Our starting design was a nanobody of 120 residues, set against a Clan AA aspartic protease from the TACK group. It lay across the target's strands and loops, using its framework as well as its CDR loops. Every structure and binding effect described here was computed, and none was measured.

The target sequence: MILPRFIGLTPAIELIIKNPFTGRAYPERGSVVAIIDTGYEGFLLIPSDVFDTTFGELESERRELILADGRKVRSRGVFGETILEPYVVDGFIETVEGVNEFVVGAEFLESFKLELDYCTKTARLELCPQHLLY

The starting nanobody: QVQLVESGGGMVQPGGSLRLSCAASGFTISDYSMSWVRRAPGKGPEWVSTISSRNGRIDYADSVKGRFTISRDNAKNTLYLQMNSLKPEDTALYYCAKMSGRFPEGGAYWGQGTQVTVSS

This is the structural model for those sequences.
Amino acid sequence: MILPRFIGLTPAIELIIKNPFTGRAYPERGSVVAIIDTGYEGFLLIPSDVFDTTFGELESERRELILADGRKVRSRGVFGETILEPYVVDGFIETVEGVNEFVVGAEFLESFKLELDYCTKTARLELCPQHLLY
Amino acid sequence: QVQLVESGGGMVQPGGSLRLSCAASGFTISDYSMSWVRRAPGKGPEWVSTISSRNGRIDYADSVKGRFTISRDNAKNTLYLQMNSLKPEDTALYYCAKMSGRFPEGGAYWGQGTQVTVSS
Repeated sequence: MILPRFIGLTPAIELIIKNPFTGRAYPERGSVVAIIDTGYEGFLLIPSDVFDTTFGELESERRELILADGRKVRSRGVFGETILEPYVVDGFIETVEGVNEFVVGAEFLESFKLELDYCTKTARLELCPQHLLY
Repeated sequence: QVQLVESGGGMVQPGGSLRLSCAASGFTISDYSMSWVRRAPGKGPEWVSTISSRNGRIDYADSVKGRFTISRDNAKNTLYLQMNSLKPEDTALYYCAKMSGRFPEGGAYWGQGTQVTVSS
């Protein structure tokens, strides 16, 4: 079970991003804070400089994203790993020009039950039973 | 101790089919996410497909969707990639990879690769 925290009104988790091909991780020490945004349908959106540093030797794939305001943009991404201690969660990690945040979306959350309590500013993230780690 | 051995590559004409195998030893294949990655001449590694242990998902690169199928046989501890409707751009050295499993494990383990050549 993971205990996200609120940054203001936004739930967030701490994770490590990992290139599964080279073993390179970002950050090199500690973790990054990623906001949880169910309005982003993808897996993980990251800043372009982090993407280039972590995954630059891999061939990227372009995908179309529809932003909250309805704009269509082209992302570039690769399949990668996130470490959400003690779990590893796999998915398409992508970037779009101008992104300055780490954003966890619906594809990431697909494996989890997310509970949010705005009265107490507490949250819980539990792996779904059918996706148990061994 | 972890070993992955790819096989099943070869030369085919465009439109042909091949089935790649990856025999695993030193670990139980169903406990880990397993990937196929390819490297074409003069290019960096390109992700092809992953079968995830965590959520049971199967994912494909857009360039191979509908043509390639990843699967595994847990009894034989073997990963497969069925490749249909092959194109010249699929020509590459194909690697099987054992992804990171449990924290704090390091990066992926790789096989030696098996060559797929699609000649026009």

Numbering ran sequentially along each chain, with no antibody scheme. The nanobody's Val37 and Trp110 rested on target Phe21, and its Trp47 and Thr50 on target Phe79. CDR2 reached target Glu110 and Ser111, while the CDR3 backbone hydrogen-bonded to target Lys18 and Pro20. Each design was compared with the parent sequence, meaning the best one up to that point.

The first design carried Arg57→His in CDR2, and predicted affinity fell. Arginine had formed a salt bridge with target Glu110, and with histidine the nanobody could not be placed reliably. A shorter, mostly neutral side chain probably could not replace that charge pair.

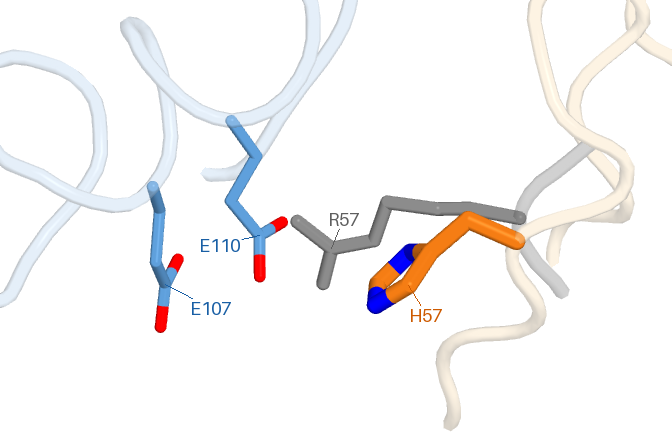
Arg57→His near target Glu107 and Glu110, with the old side chain in gray, the new one in orange and target residues in blue. Here and below, any dashes link polar atoms that lie close in one sampled model; the text goes by what most predictions agree on, which may be fewer bonds.

Met99→Leu, in CDR3, came out ahead in the prediction. Methionine had touched only target Pro20, whereas leucine also reached Phe21 and Phe79, and the nanobody's Ser35 joined in against Phe21. The branched side chain seemed to fit this hydrophobic patch well enough to outweigh a lost hydrogen bond from binder Arg54 to target Val88. This design became the parent sequence.

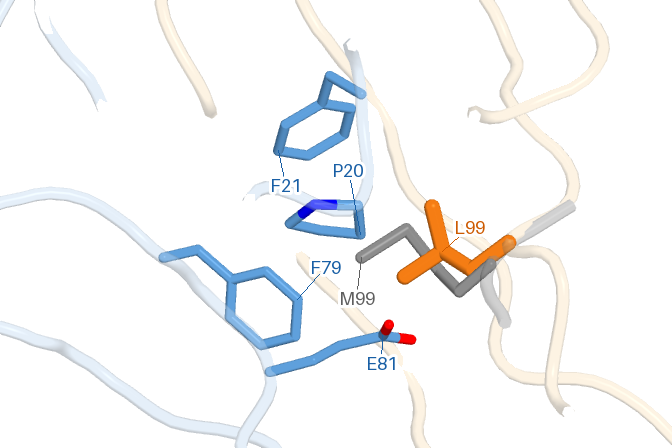
Met99→Leu beside target Pro20, Phe21, Phe79 and Glu81.

With Asn55→Arg in CDR2, the modelled interaction got weaker. Asparagine had hydrogen-bonded to target Ser111, but arginine found no lasting partner. The nanobody also shifted, giving up framework backbone hydrogen bonds to target Glu59 and Glu61, although its Lys65 gained a salt bridge to Glu61.

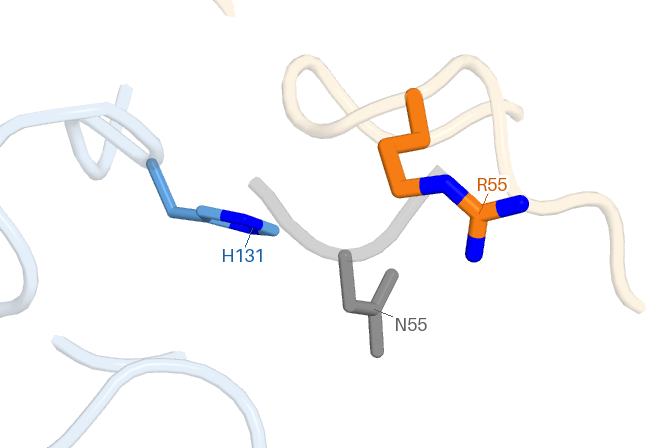
Asn55→Arg near target His131, with the old binder laid onto the new pose.

Asn55→Tyr was expected to reduce affinity greatly. No trustworthy placement emerged, so there were no new contacts to compare with the Ser111 bond. Together with the arginine result, this suggested a site suited to a small polar side chain.

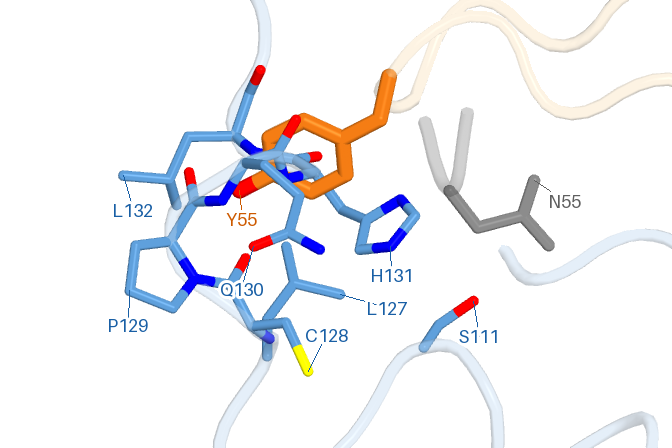
Asn55→Tyr laid onto the earlier design's pose, with target Ser111 and Leu127 through Leu132.

In CDR3, Glu105→Gln came out far behind in the prediction. Glutamate had bonded to target Lys18 through its backbone, which glutamine could also offer, yet the complex became uncertain. Attraction between the acid and the lysine may have mattered, but the contacts did not establish that.

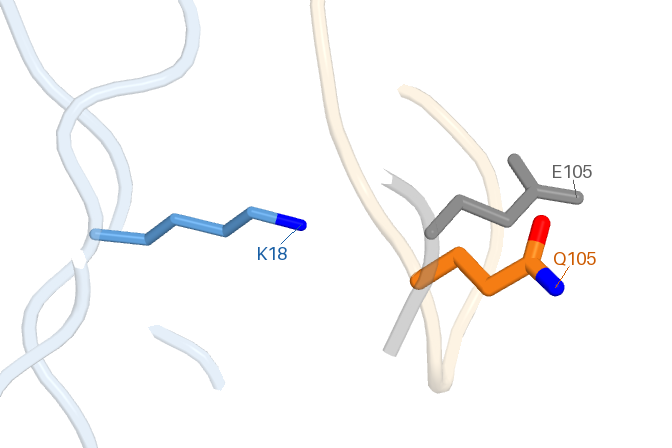
Glu105→Gln beside target Lys18.

The design with Thr50→Met in CDR2 was expected to be a much weaker binder. Threonine had sat against target Phe79, and methionine left the nanobody without a convincing position. The longer side chain may have lacked room.

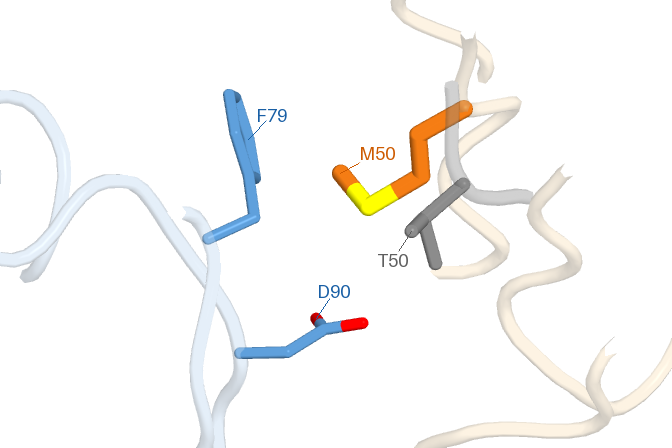
Thr50→Met near target Phe79 and Asp90.

With Thr50→Leu, predicted affinity fell sharply. Once more, a defined contact with target Phe79 gave way to an uncertain complex. Hydrophobic side chains often suit an aromatic neighbour, so threonine's small size or its hydroxyl probably counted for more here.

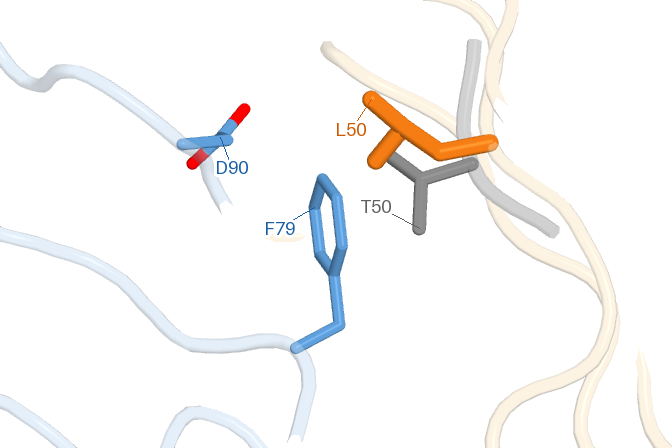
Thr50→Leu near target Phe79 and Asp90.

Gly106→Tyr, in CDR3, made the modelled interaction weaker. The backbone hydrogen bond to target Lys18 survived, and binder Asn55 even gained contact with target His131, so the contacts did not explain the result. Glycine may have allowed a loop shape that was harder for tyrosine to adopt.

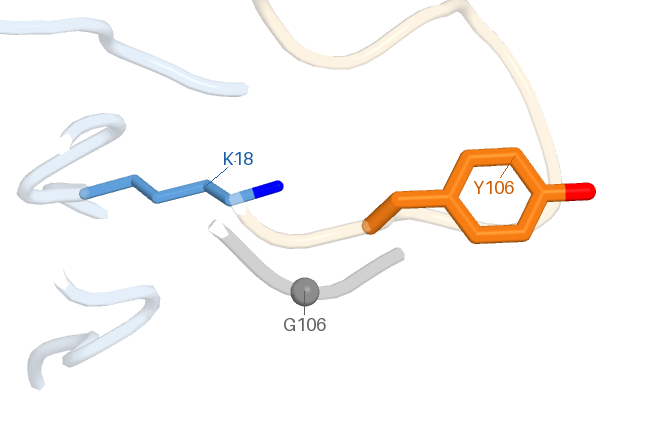
Gly106→Tyr beside target Lys18.

Ser52→Arg, in CDR2, was expected to enhance affinity. Serine had only grazed target Asp90. Arginine lay against that residue, formed a salt bridge with it and hydrogen-bonded to the backbone of target Val88. Its length and positive charge apparently suited an acid that serine could hardly reach. Arg52 joined Leu99 in the parent sequence.

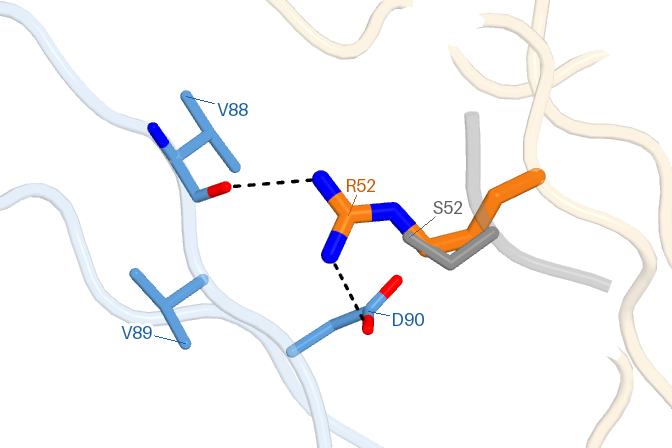
Ser52→Arg with target Val88, Val89 and Asp90.

With Gly107→Pro in CDR3, predicted affinity rose. Glycine had skimmed the target from Pro20 to Gly23, whereas the proline ring settled against Thr22 and Gly23. Binder Arg52 added contacts with target Phe79 and the Asp90 backbone, and binder Ser100 gained a backbone hydrogen bond to target Glu81, though some framework packing was lost. Closer contact and a less flexible loop were both plausible reasons, and the substitution was carried forward.

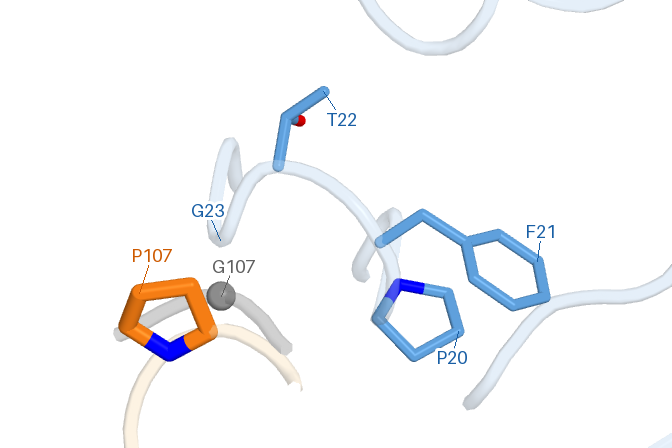
Gly107→Pro along target Pro20, Phe21, Thr22 and Gly23.

Ser53→Asp, in CDR2, came out behind in the prediction. Both residues merely brushed target Tyr134, but elsewhere binder Ser33 lost its hydrogen bond to target Asp90, Arg52 left target Phe79, and Ser100 lost its backbone bond to target Glu81. An added negative charge may have unsettled the arrangement around Asp90.

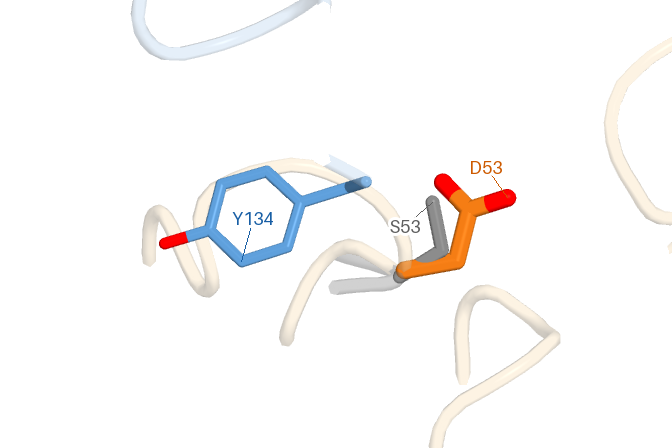
Ser53→Asp near target Tyr134.

Ser100→Asn, in CDR3, left predicted affinity about the same. Serine had hydrogen-bonded to target Glu81 and touched Val88, while asparagine held no consistent contact. The nanobody shifted, its Ser33 trading target Asp90 for Tyr134 and its Ser35 and Trp47 returning to target Phe21. These gains perhaps balanced the losses, and the parent sequence kept serine.

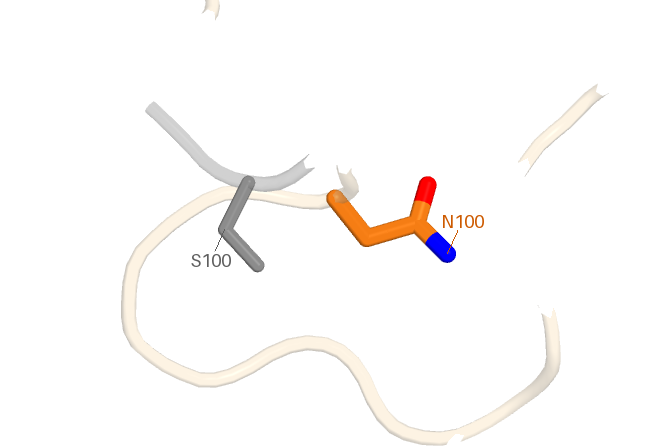
Ser100→Asn with the old binder laid onto the new pose and no target residue close enough to draw.

After Pro107→Ser, the modelled interaction was essentially unchanged. Serine still touched target Thr22 but no longer Gly23, and the same exchange of contacts appeared around target Asp90 and Phe21. Proline's ring therefore seemed dispensable, and a small side chain reaching Thr22 may have been enough. Proline stayed in the parent sequence.

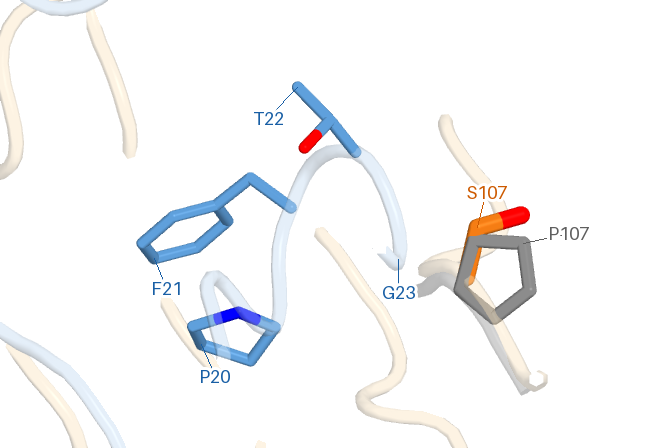
Pro107→Ser along target Pro20, Phe21, Thr22 and Gly23.

Next door, Gly106→Asp was expected to reduce affinity substantially. The backbone hydrogen bond to target Lys18 disappeared, and aspartate made no stable contact despite a charge that might have suited lysine. As with tyrosine, the loop may have depended on glycine's small size or backbone freedom.

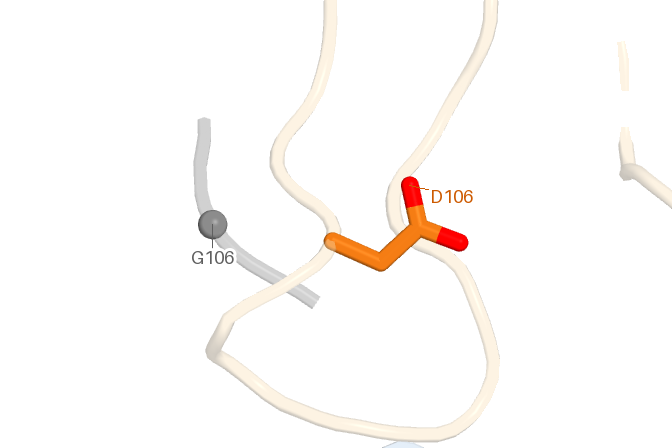
Gly106→Asp with the old binder laid onto the new pose and no target residue close enough to draw.

The Arg52→Ala design was expected to be a far weaker binder. Arginine had leaned on target Phe79 and held Asp90 by both side chain and backbone. With alanine, no dependable binding arrangement remained, presumably because a methyl group supplied neither the reach nor the charge.

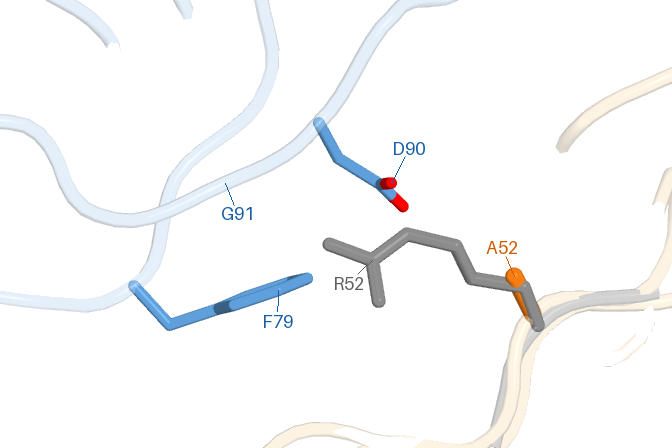
Arg52→Ala laid onto the earlier design's pose, with target Phe79, Asp90 and Gly91.

With Asp59→Tyr in CDR2, the modelled interaction got much weaker. Aspartate had no regular partner on the target, while tyrosine met Phe79 and hydrogen-bonded to Asp90. However, binder Arg52 lost its own contact with Phe79, and binder Ser100 lost a hydrogen bond to target Glu81 and its packing against Val88. Tyrosine may have competed for a site that arginine already served.

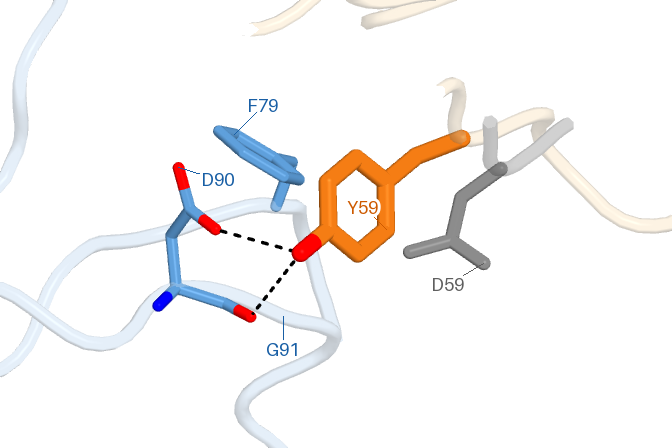
Asp59→Tyr with target Phe79, Asp90 and Gly91.

The best design overall carried Ser52→Arg + Met99→Leu + Gly107→Pro. It came out far ahead of the starting design in the prediction, with a confidently modelled interface.

Its sequence: QVQLVESGGGMVQPGGSLRLSCAASGFTISDYSMSWVRRAPGKGPEWVSTIRSRNGRIDYADSVKGRFTISRDNAKNTLYLQMNSLKPEDTALYYCAKLSGRFPEGPAYWGQGTQVTVSS

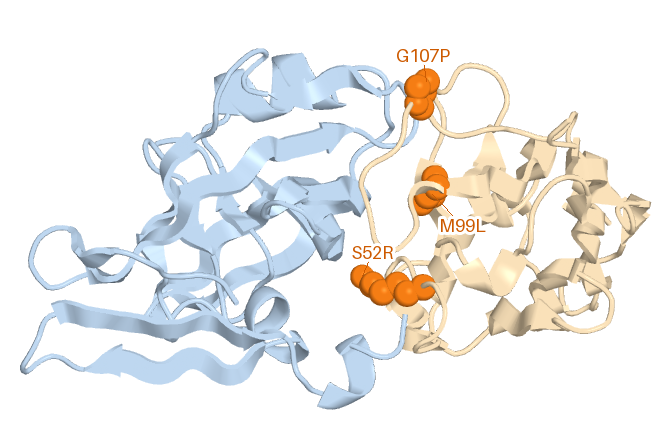
The whole final complex, with the target in pale blue, the binder in pale orange and the side chains that differ from the start as orange spheres.

So what did this target want from a binder? The predictions favored a branched hydrophobic residue at binder position 99, against target Phe21 and Phe79, and a long positive one at 52, paired with target Asp90. At 107, either proline or serine served against target Thr22. They also favored keeping the binder's compact Thr50 and Asn55, its Arg57 opposite target Glu110, and its Glu105 and Gly106 beside target Lys18, all alongside framework packing on the two phenylalanines. Position 100 accepted serine or asparagine.

The predictions went against larger side chains at binder positions 50, 55 and 106, removal of the charge at 52, 57 or 105, an acid at 53, and tyrosine at 59. On this surface, a new contact was not enough to raise predicted affinity, and each had to be weighed against what it displaced.